Substitutions in a minibinder against an HTH hxlR-type domain-containing protein

The target was an HTH hxlR-type domain-containing protein from Bacteroidales.

Target sequence: MYVKKNPMDYSDCPVRIAIDVLSSSWNAWLISEISKGVVRPCDLQRSISIAPKRVLTKQLGELEKMGILEKKVYPVLPLKVEYSLTEAGKGLIPIIDQMWQWGDHYKEDYINNTKLI

Starting binder: SEEEAENAGLSKPQKLAKLNREAKDNYDEVKDDSQEQIADFEKDAKANEGDDSEHPEKIGAKDVRDFRAEGQSQLNIMLSVYRERKAEILAQ

Backbone model:
């Protein structure tokens, strides 16, 4: 009788942790924008305007639960909500920057190679 | 501060009236936005009933509950801040 391997065992491939964090459509953009000072939910929605508001709301909450973001609710009027990167989130910035540079460098080749005739 | 400059020269009743107006406007804006997003979440969660696939971007009943709780928490914080600001003005 075969026992299925647990695909969530990160001890053998910790690279998968970064893949899992960045796997949602907007997570890398959200982390990058927050690192640049775009920290309010309304400003993030404006900056990533192609994304549905409800999807960004969910992904921000998930990034908080994962320990990548921290939410701060300031006790002021008008209400002020800001996100910031945790130390783990800050550690993802150089990774995202390299992914961006790689994608930018190869994007035309990728687009051409993945076109179907 | 910008608030301190705006309040310069206002009487206590004028400070209270300004606080009440601005707090109500901000509260209503947050409440209306929260209710609109809850409705969007509920529509997506309803559409996803019976779909047992696990996709990171799929909105389900848990997401509705989480966002509803967040909205209520924000409104409760705003009421607490309002009460504190009102007490500060009354104590002047």
């Amino acid at each position: 009788m075969y026992v299925k391997k647990n695909p969530m065992d990160y001890s053998d491939c910790p690279v998968r942790i970064a893949i899992d964090v960045l796997s949602s459509s907007w997570n890398a953009w959200l982390i990058s924008e927050i690192s640049k000072g775009v920290v309010r939910p309304c400003d993030l929605q404006r900056s990533i305007s192609i994304a549905p508001k409800r999807v960004l709301t969910k992904q921000l909450g998930e990034l908080e639960k994962m320990g990548i973001l921290e939410k701060k609710v300031y006790p002021v009027l008008p209400l002020k909500v800001e996100y910031s990167l945790t130390e783990a989130g800050k550690g993802l910035i150089p990774i995202i920057d390299q992914m961006w540079q790689w994608g930018d460098h190869y994007k035309e080749d990728y687009i051409n190679n993945t076109k179907l005739i | 501060s910008e608030e301190e400059a705006e309040n310069a020269g206002l009487s206590k009743p004028q400070k209270l009236a300004k606080l009440n107006r601005e707090a109500k406007d901000n509260y209503d804006e947050v409440k209306d936005d929260s209710q609109e997003q809850i409705a969007d979440f509920e529509k997506d969660a309803k559409a996803n009933e019976g779909d047992d696939s696990e996709h990171p971007e799929k909105i389900g009943a848990k997401d509705v509950r989480d966002f509803r709780a967040e909205g209520q928490s924000q409104l409760n914080i705003m009421l607490s801040v309002y009460r504190e600001r009102k007490a500060e003005i009354l104590a002047q």

All structures and binding outcomes described here were predicted by computation, and none was measured.

1. Glu57Asp/Ile77Lys changed a binder loop glutamate that hydrogen-bonded to target Ser25 and a helix 3 isoleucine that lay against target Val73. Carrying both, the binder was predicted to bind like the starting design, which remained the template. Asp57 bonded to target Ser24, Ser25 and Gln59, and Lys77 touched target Val73 and Leu79, but hydrogen bonds lost elsewhere may have cancelled these gains.

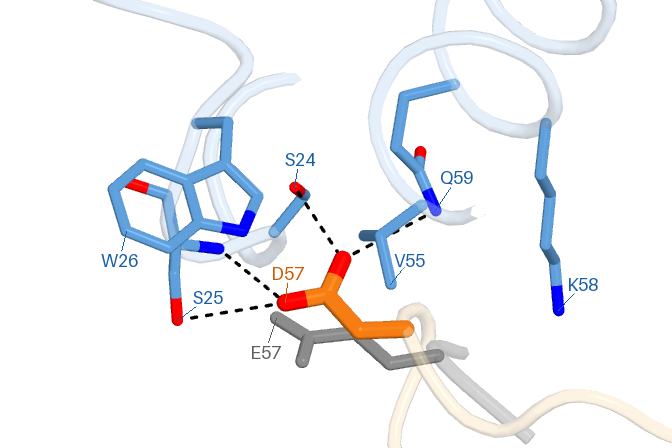
Glu57Asp, with the old side chain gray, the new one orange, and target residues including Ser24, Ser25 and Gln59 blue. Dashes in these pictures mark polar contacts in a single prediction; the text counts only contacts that most of the models share.

2. Glu57Asp alone shortened the loop side chain bonded to target Ser25. Against the template, the predicted advantage went to the variant, which replaced it. Asp57 kept that partner and added target Gln59 and Val55, while binder Pro56 settled against target Ser23 and Ser24. The shorter acid probably drew the loop closer, a benefit Lys77 had apparently offset.

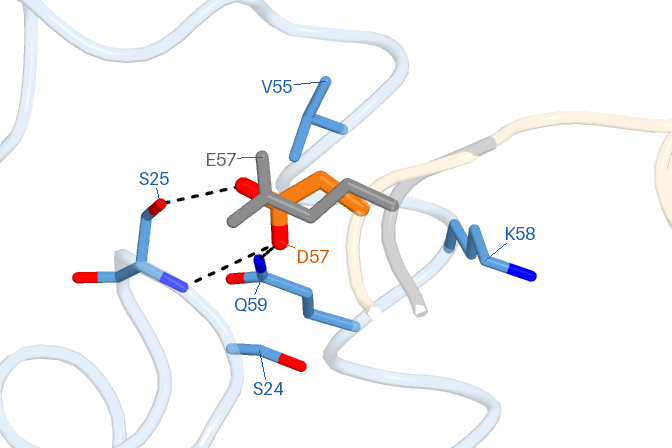
Glu57Asp beside target Ser25, Val55 and Gln59.

3. Gln37Leu replaced a helix 2 glutamine that touched target Lys53 and hydrogen-bonded to Thr57. Relative to the template, it strengthened the modelled association and was kept. Leu37 lay against target Lys53, Arg54 and Thr57. Lysine and arginine have long hydrocarbon stems, and covering them was probably worth more than the hydrogen bond.

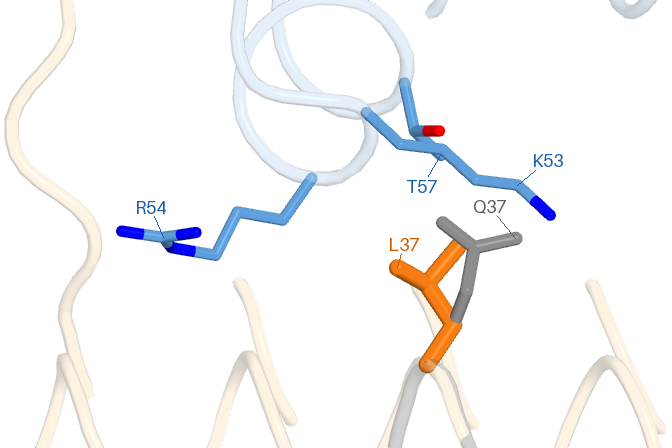
Gln37Leu beside target Lys53, Arg54 and Thr57.

4. Asp63Tyr/Phe67Thr, in helix 3, replaced an aspartate salt-bridged to target Lys58 and a ring resting on target Thr57. When the pair entered the template, predicted binding held steady, and neither was kept. The binder shifted, with Tyr63 against target Lys65 and Thr67 only grazing it. New salt bridges to target Lys53 may have compensated for lost helix 2 packing.

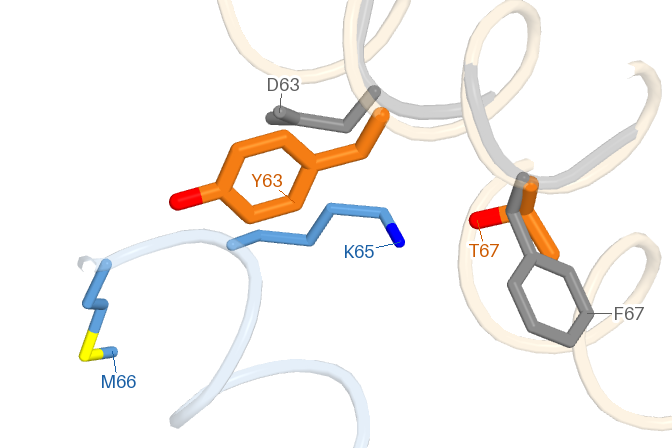
Asp63Tyr/Phe67Thr near target Lys65 and Met66, with the old binder overlaid on the new pose.

5. Asp57Tyr/Ile77His altered the aspartate bonded to target Ser24, Ser25 and Gln59 and the isoleucine on target Val73. It left a weaker predicted binder than the template. His77 added a bond to the backbone of target Tyr74, but Tyr57 merely leaned on target Ser24, and binder Pro56 lost contacts. Losing the loop's hydrogen bonds was a plausible cause, although neither substitution was isolated.

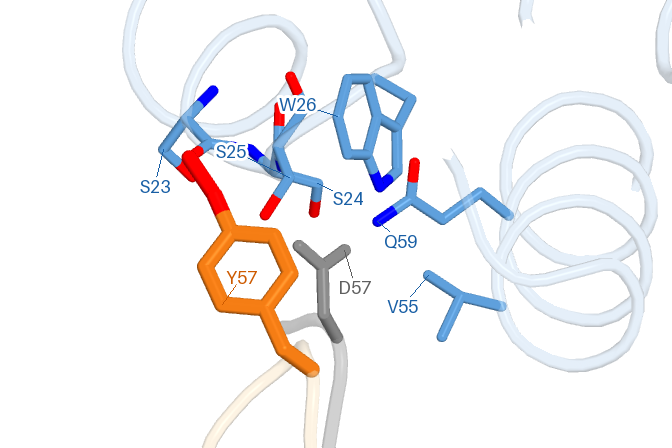
Asp57Tyr beside target Ser24, Ser25 and Gln59.

6. Asp40Tyr replaced a helix 2 aspartate that only brushed target Arg54. Carrying it, the binder was predicted to bind worse than the template. Tyr40 engaged the arginine no better, while binder Pro56 and Asp57 lost bonds to target Gln59 and Ser24, respectively. The cost may have been indirect, or reflected the removal of negative charge near a basic surface.

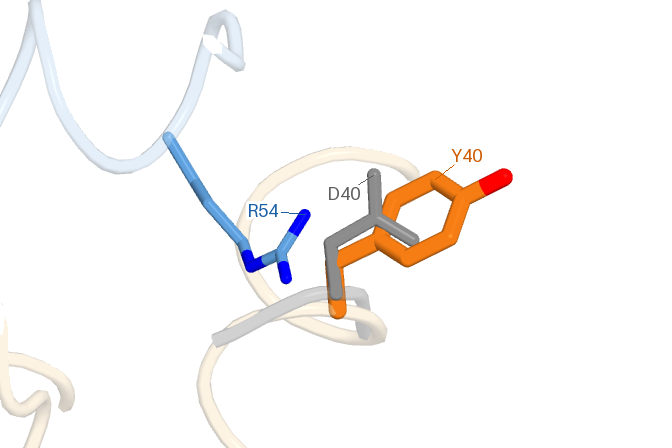
Asp40Tyr beside target Arg54.

7. Glu54Tyr/Met78Val changed a loop glutamate without a stable partner and a helix 3 methionine touching target Leu77 and Leu79. The computed comparison favored the variant, which became the template. Val78 retained both leucines, Tyr54 found no lasting contact, and binder Asn26 and Ile77 gained packing on target Leu77 and Leu79, respectively. Compact valine may have allowed a closer fit, but the credit belonged to the pair.

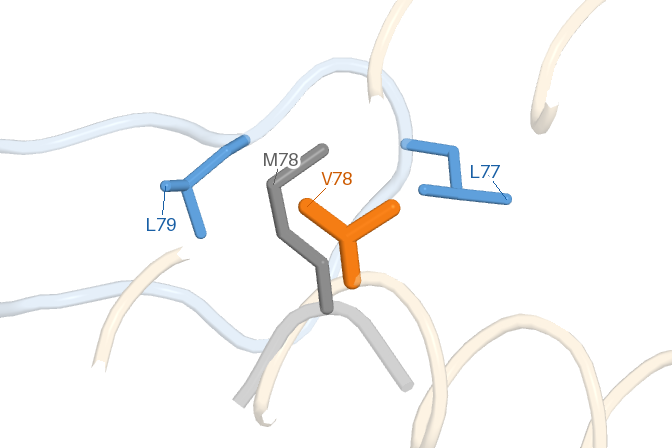
Met78Val beside target Leu77 and Leu79.

8. Asn26Ala/Phe41Ala trimmed two helix 2 residues. The asparagine had touched target Leu77 and Pro78 and bonded to the Leu79 backbone, while the phenylalanine had covered target Arg54 and Thr57. The pair strengthened the predicted association relative to the template and was carried forward. Ala26 kept the packing without the bond, and Ala41 hardly reached the arginine. Binder Ile59 gained target Val55 and Lys58, and binder Phe67 gained target Arg54, suggesting that less bulk let other residues seat better.

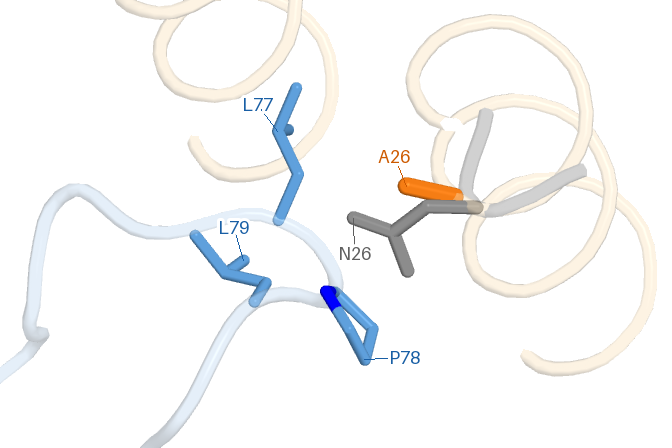
Asn26Ala beside target Leu77, Pro78 and Leu79.

9. Tyr54Val/Phe67Tyr changed the loop tyrosine, by now resting on target Lys5, and the ring spanning target Arg54, Thr57 and Lys58. With both introduced into the template, predicted binding declined sharply. Val54 had no stable partner, Tyr67 only grazed target Lys58, and binder Pro56 lost contacts. The added hydroxyl may have fitted poorly in a snug site, though it was not tested alone.

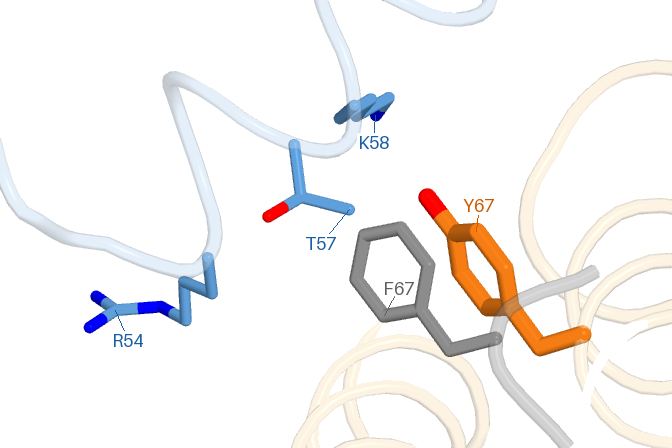
Phe67Tyr beside target Arg54, Thr57 and Lys58.

10. Lys58Asp reversed the charge of a binder loop residue whose backbone hydrogen-bonded to the target's own Lys58. It left a far weaker predicted binder than the template. Asp58 held no lasting contact, and binder Pro56 came away from target Ser23, Ser24 and Lys58. Since the original bond involved the backbone, a change in loop shape seemed the likely explanation.

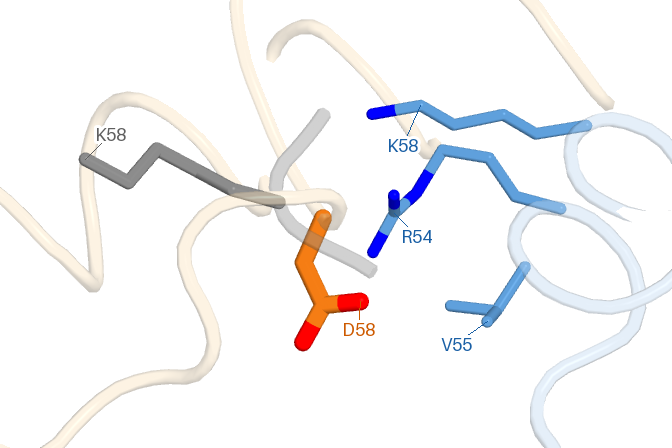
Binder Lys58Asp near target Arg54, Val55 and Lys58.

11. Leu37Gln/Asp57Glu restored two starting residues, replacing the leucine on target Lys53, Arg54 and Thr57 and the aspartate bonded to target Ser24, Ser25 and Gln59. With these, the binder was expected to bind worse than the template. Gln37 regained its hydrogen bond but lost target Lys53, and Glu57 bonded to target Ser25 and Trp26. This agreed with trials 2 and 3: close fit apparently mattered more than simply offering polar groups.

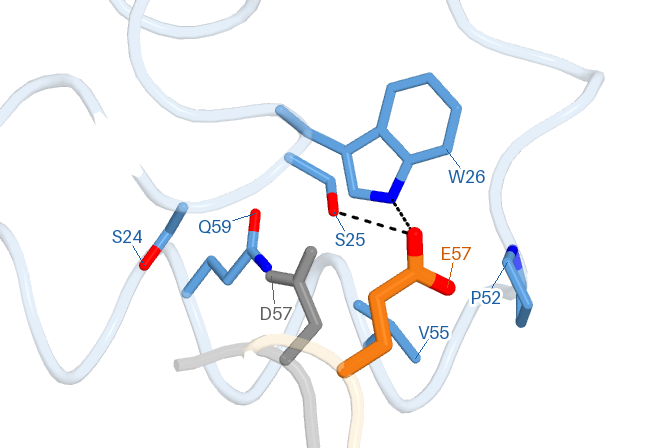
Asp57Glu beside target Ser24, Ser25, Trp26 and Gln59.

12. Glu29Arg/Asp44Pro, in helix 2, replaced a glutamate skimming target Pro78 and an aspartate salt-bridged to target Arg54. The predicted advantage lay with the template. Arg29 settled against target Pro78, but Pro44 scarcely met target Arg54, which paired with binder Asp40 instead. Proline carries no charge and tends to distort helices, and either property could have contributed.

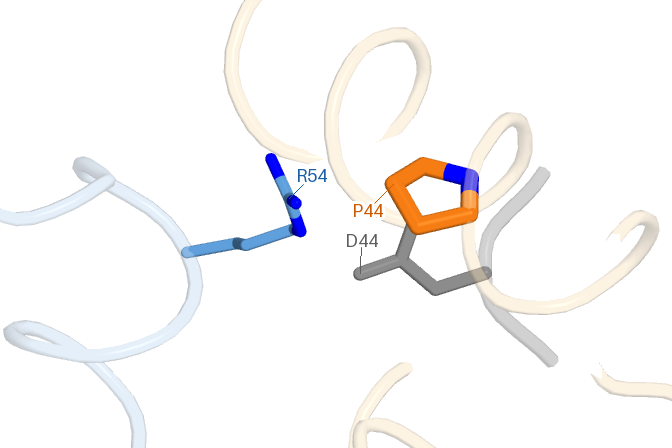
Asp44Pro beside target Arg54.

13. Ile59Asp/Asp66Arg changed the loop isoleucine lying on target Arg54, Val55 and Lys58, and a helix 3 aspartate paired with target Lys65 near Glu62. Relative to the template, the modelled association weakened greatly. Asp59 made no stable contact, Arg66 just brushed target Glu62, and binder Pro56 lost contacts. The loss of both nonpolar packing and a salt bridge probably outweighed any relief of charge repulsion.

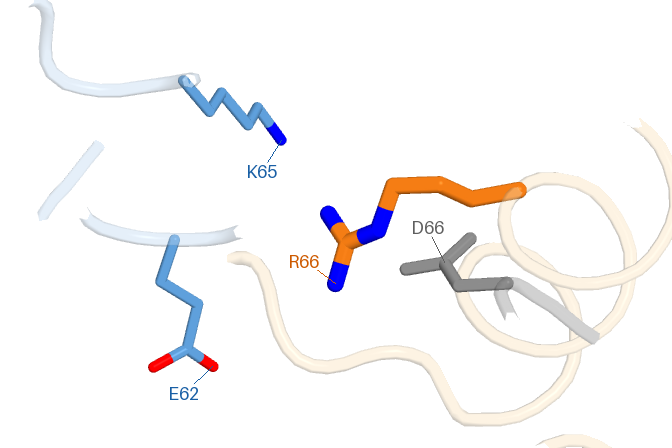
Asp66Arg beside target Glu62 and Lys65.

14. Lys62Met/Phe67Ala removed a helix 3 positive charge near target Lys65 and the ring on target Arg54, Thr57 and Lys58. When both entered the template, predicted binding fell steeply. The binder shifted, Met62 took over the ring's partners, and Ala67 had none. Binder Leu37 and Pro56 lost contacts, suggesting that methionine filled the vacancy at the expense of the surrounding fit.

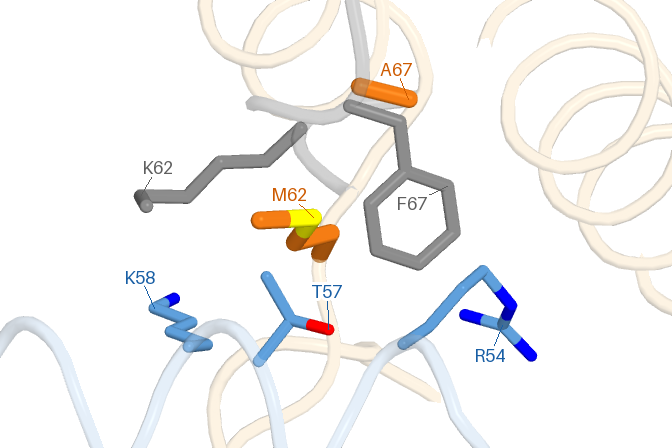
Lys62Met/Phe67Ala near target Arg54, Thr57 and Lys58, with the old binder overlaid on the new pose.

15. Asp52Lys/Tyr54Glu changed a loop aspartate with no regular partner and the tyrosine on target Lys5. It left an about equally good predicted binder, so the template stayed. Neither new residue engaged the target consistently, suggesting that the tyrosine's contact was dispensable.

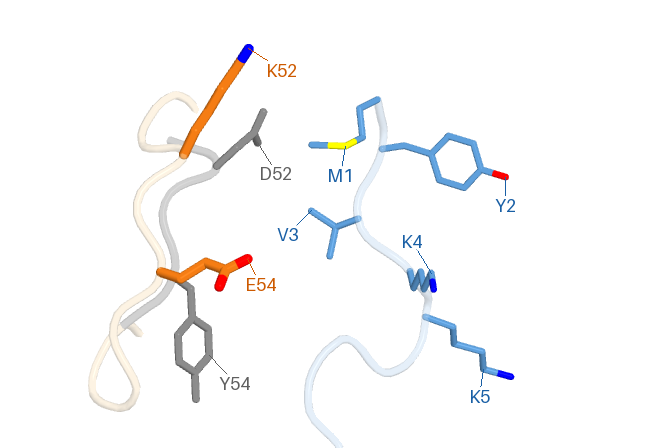
Asp52Lys/Tyr54Glu with target Met1 through Lys5.

16. Asp44Glu/Tyr54Glu lengthened the acid paired with target Arg54 and again replaced the tyrosine on target Lys5. Carrying both, the binder was predicted to bind like the template, which was retained. Glu54 found no stable partner, while Glu44 preserved the packing and salt bridge, so charge probably mattered more than length there.

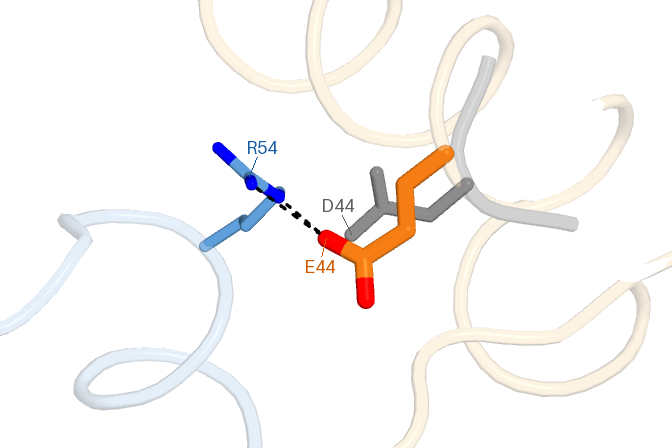
Asp44Glu beside target Arg54.

The best design came from trial 8 and carried Asn26Ala/Gln37Leu/Phe41Ala/Glu54Tyr/Glu57Asp/Met78Val. It was predicted to bind far better than the start, with a confidently modelled interface.

Final binder: SEEEAENAGLSKPQKLAKLNREAKDAYDEVKDDSQELIADAEKDAKANEGDDSYHPDKIGAKDVRDFRAEGQSQLNIVLSVYRERKAEILAQ

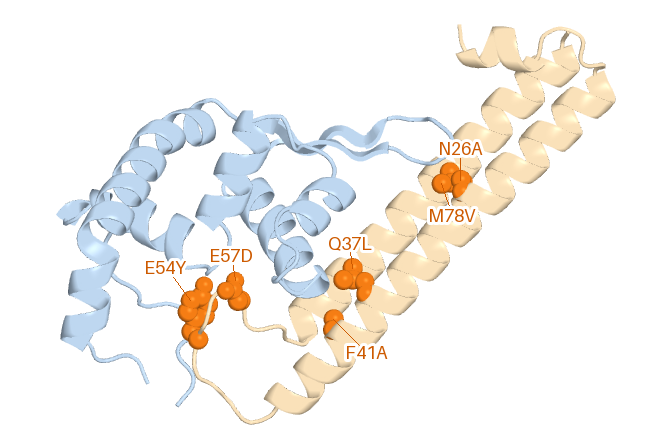
The final complex, with the target pale blue, the binder pale orange and side chains that differ from the start as orange spheres.

The predictions favored a binder loop fitted closely against target Ser23 to Ser25 and the helix bearing Arg54 to Gln59. On the binder, that meant Pro56, a short hydrogen-bonding acid at 57, lysine rather than aspartate at 58, and nonpolar Ile59. Binder Leu37 and Phe67 covered the stems of the target's basic side chains, while acids at 44, 63, 66 and 70 paired with target Arg54, Lys58, Lys65 and Lys71. Nonpolar binder residues at 26, 77, 78 and 81 met the target stretch from Val73 to Leu79. Smaller side chains at 26, 41 and 78 were favored, though only tested in pairs, and position 54 appeared tolerant.

The predictions argued against Lys58Asp and Asp40Tyr individually. On the less direct evidence of paired substitutions, they also disfavored a bulky ring at 57, proline at 44, aspartate at 59 with arginine at 66, and tyrosine or alanine at 67. Every variant predicted to bind worse lost contacts at binder Pro56 or Asp57, even when its substitutions lay elsewhere, so the seating of that loop appeared to be the feature most worth protecting.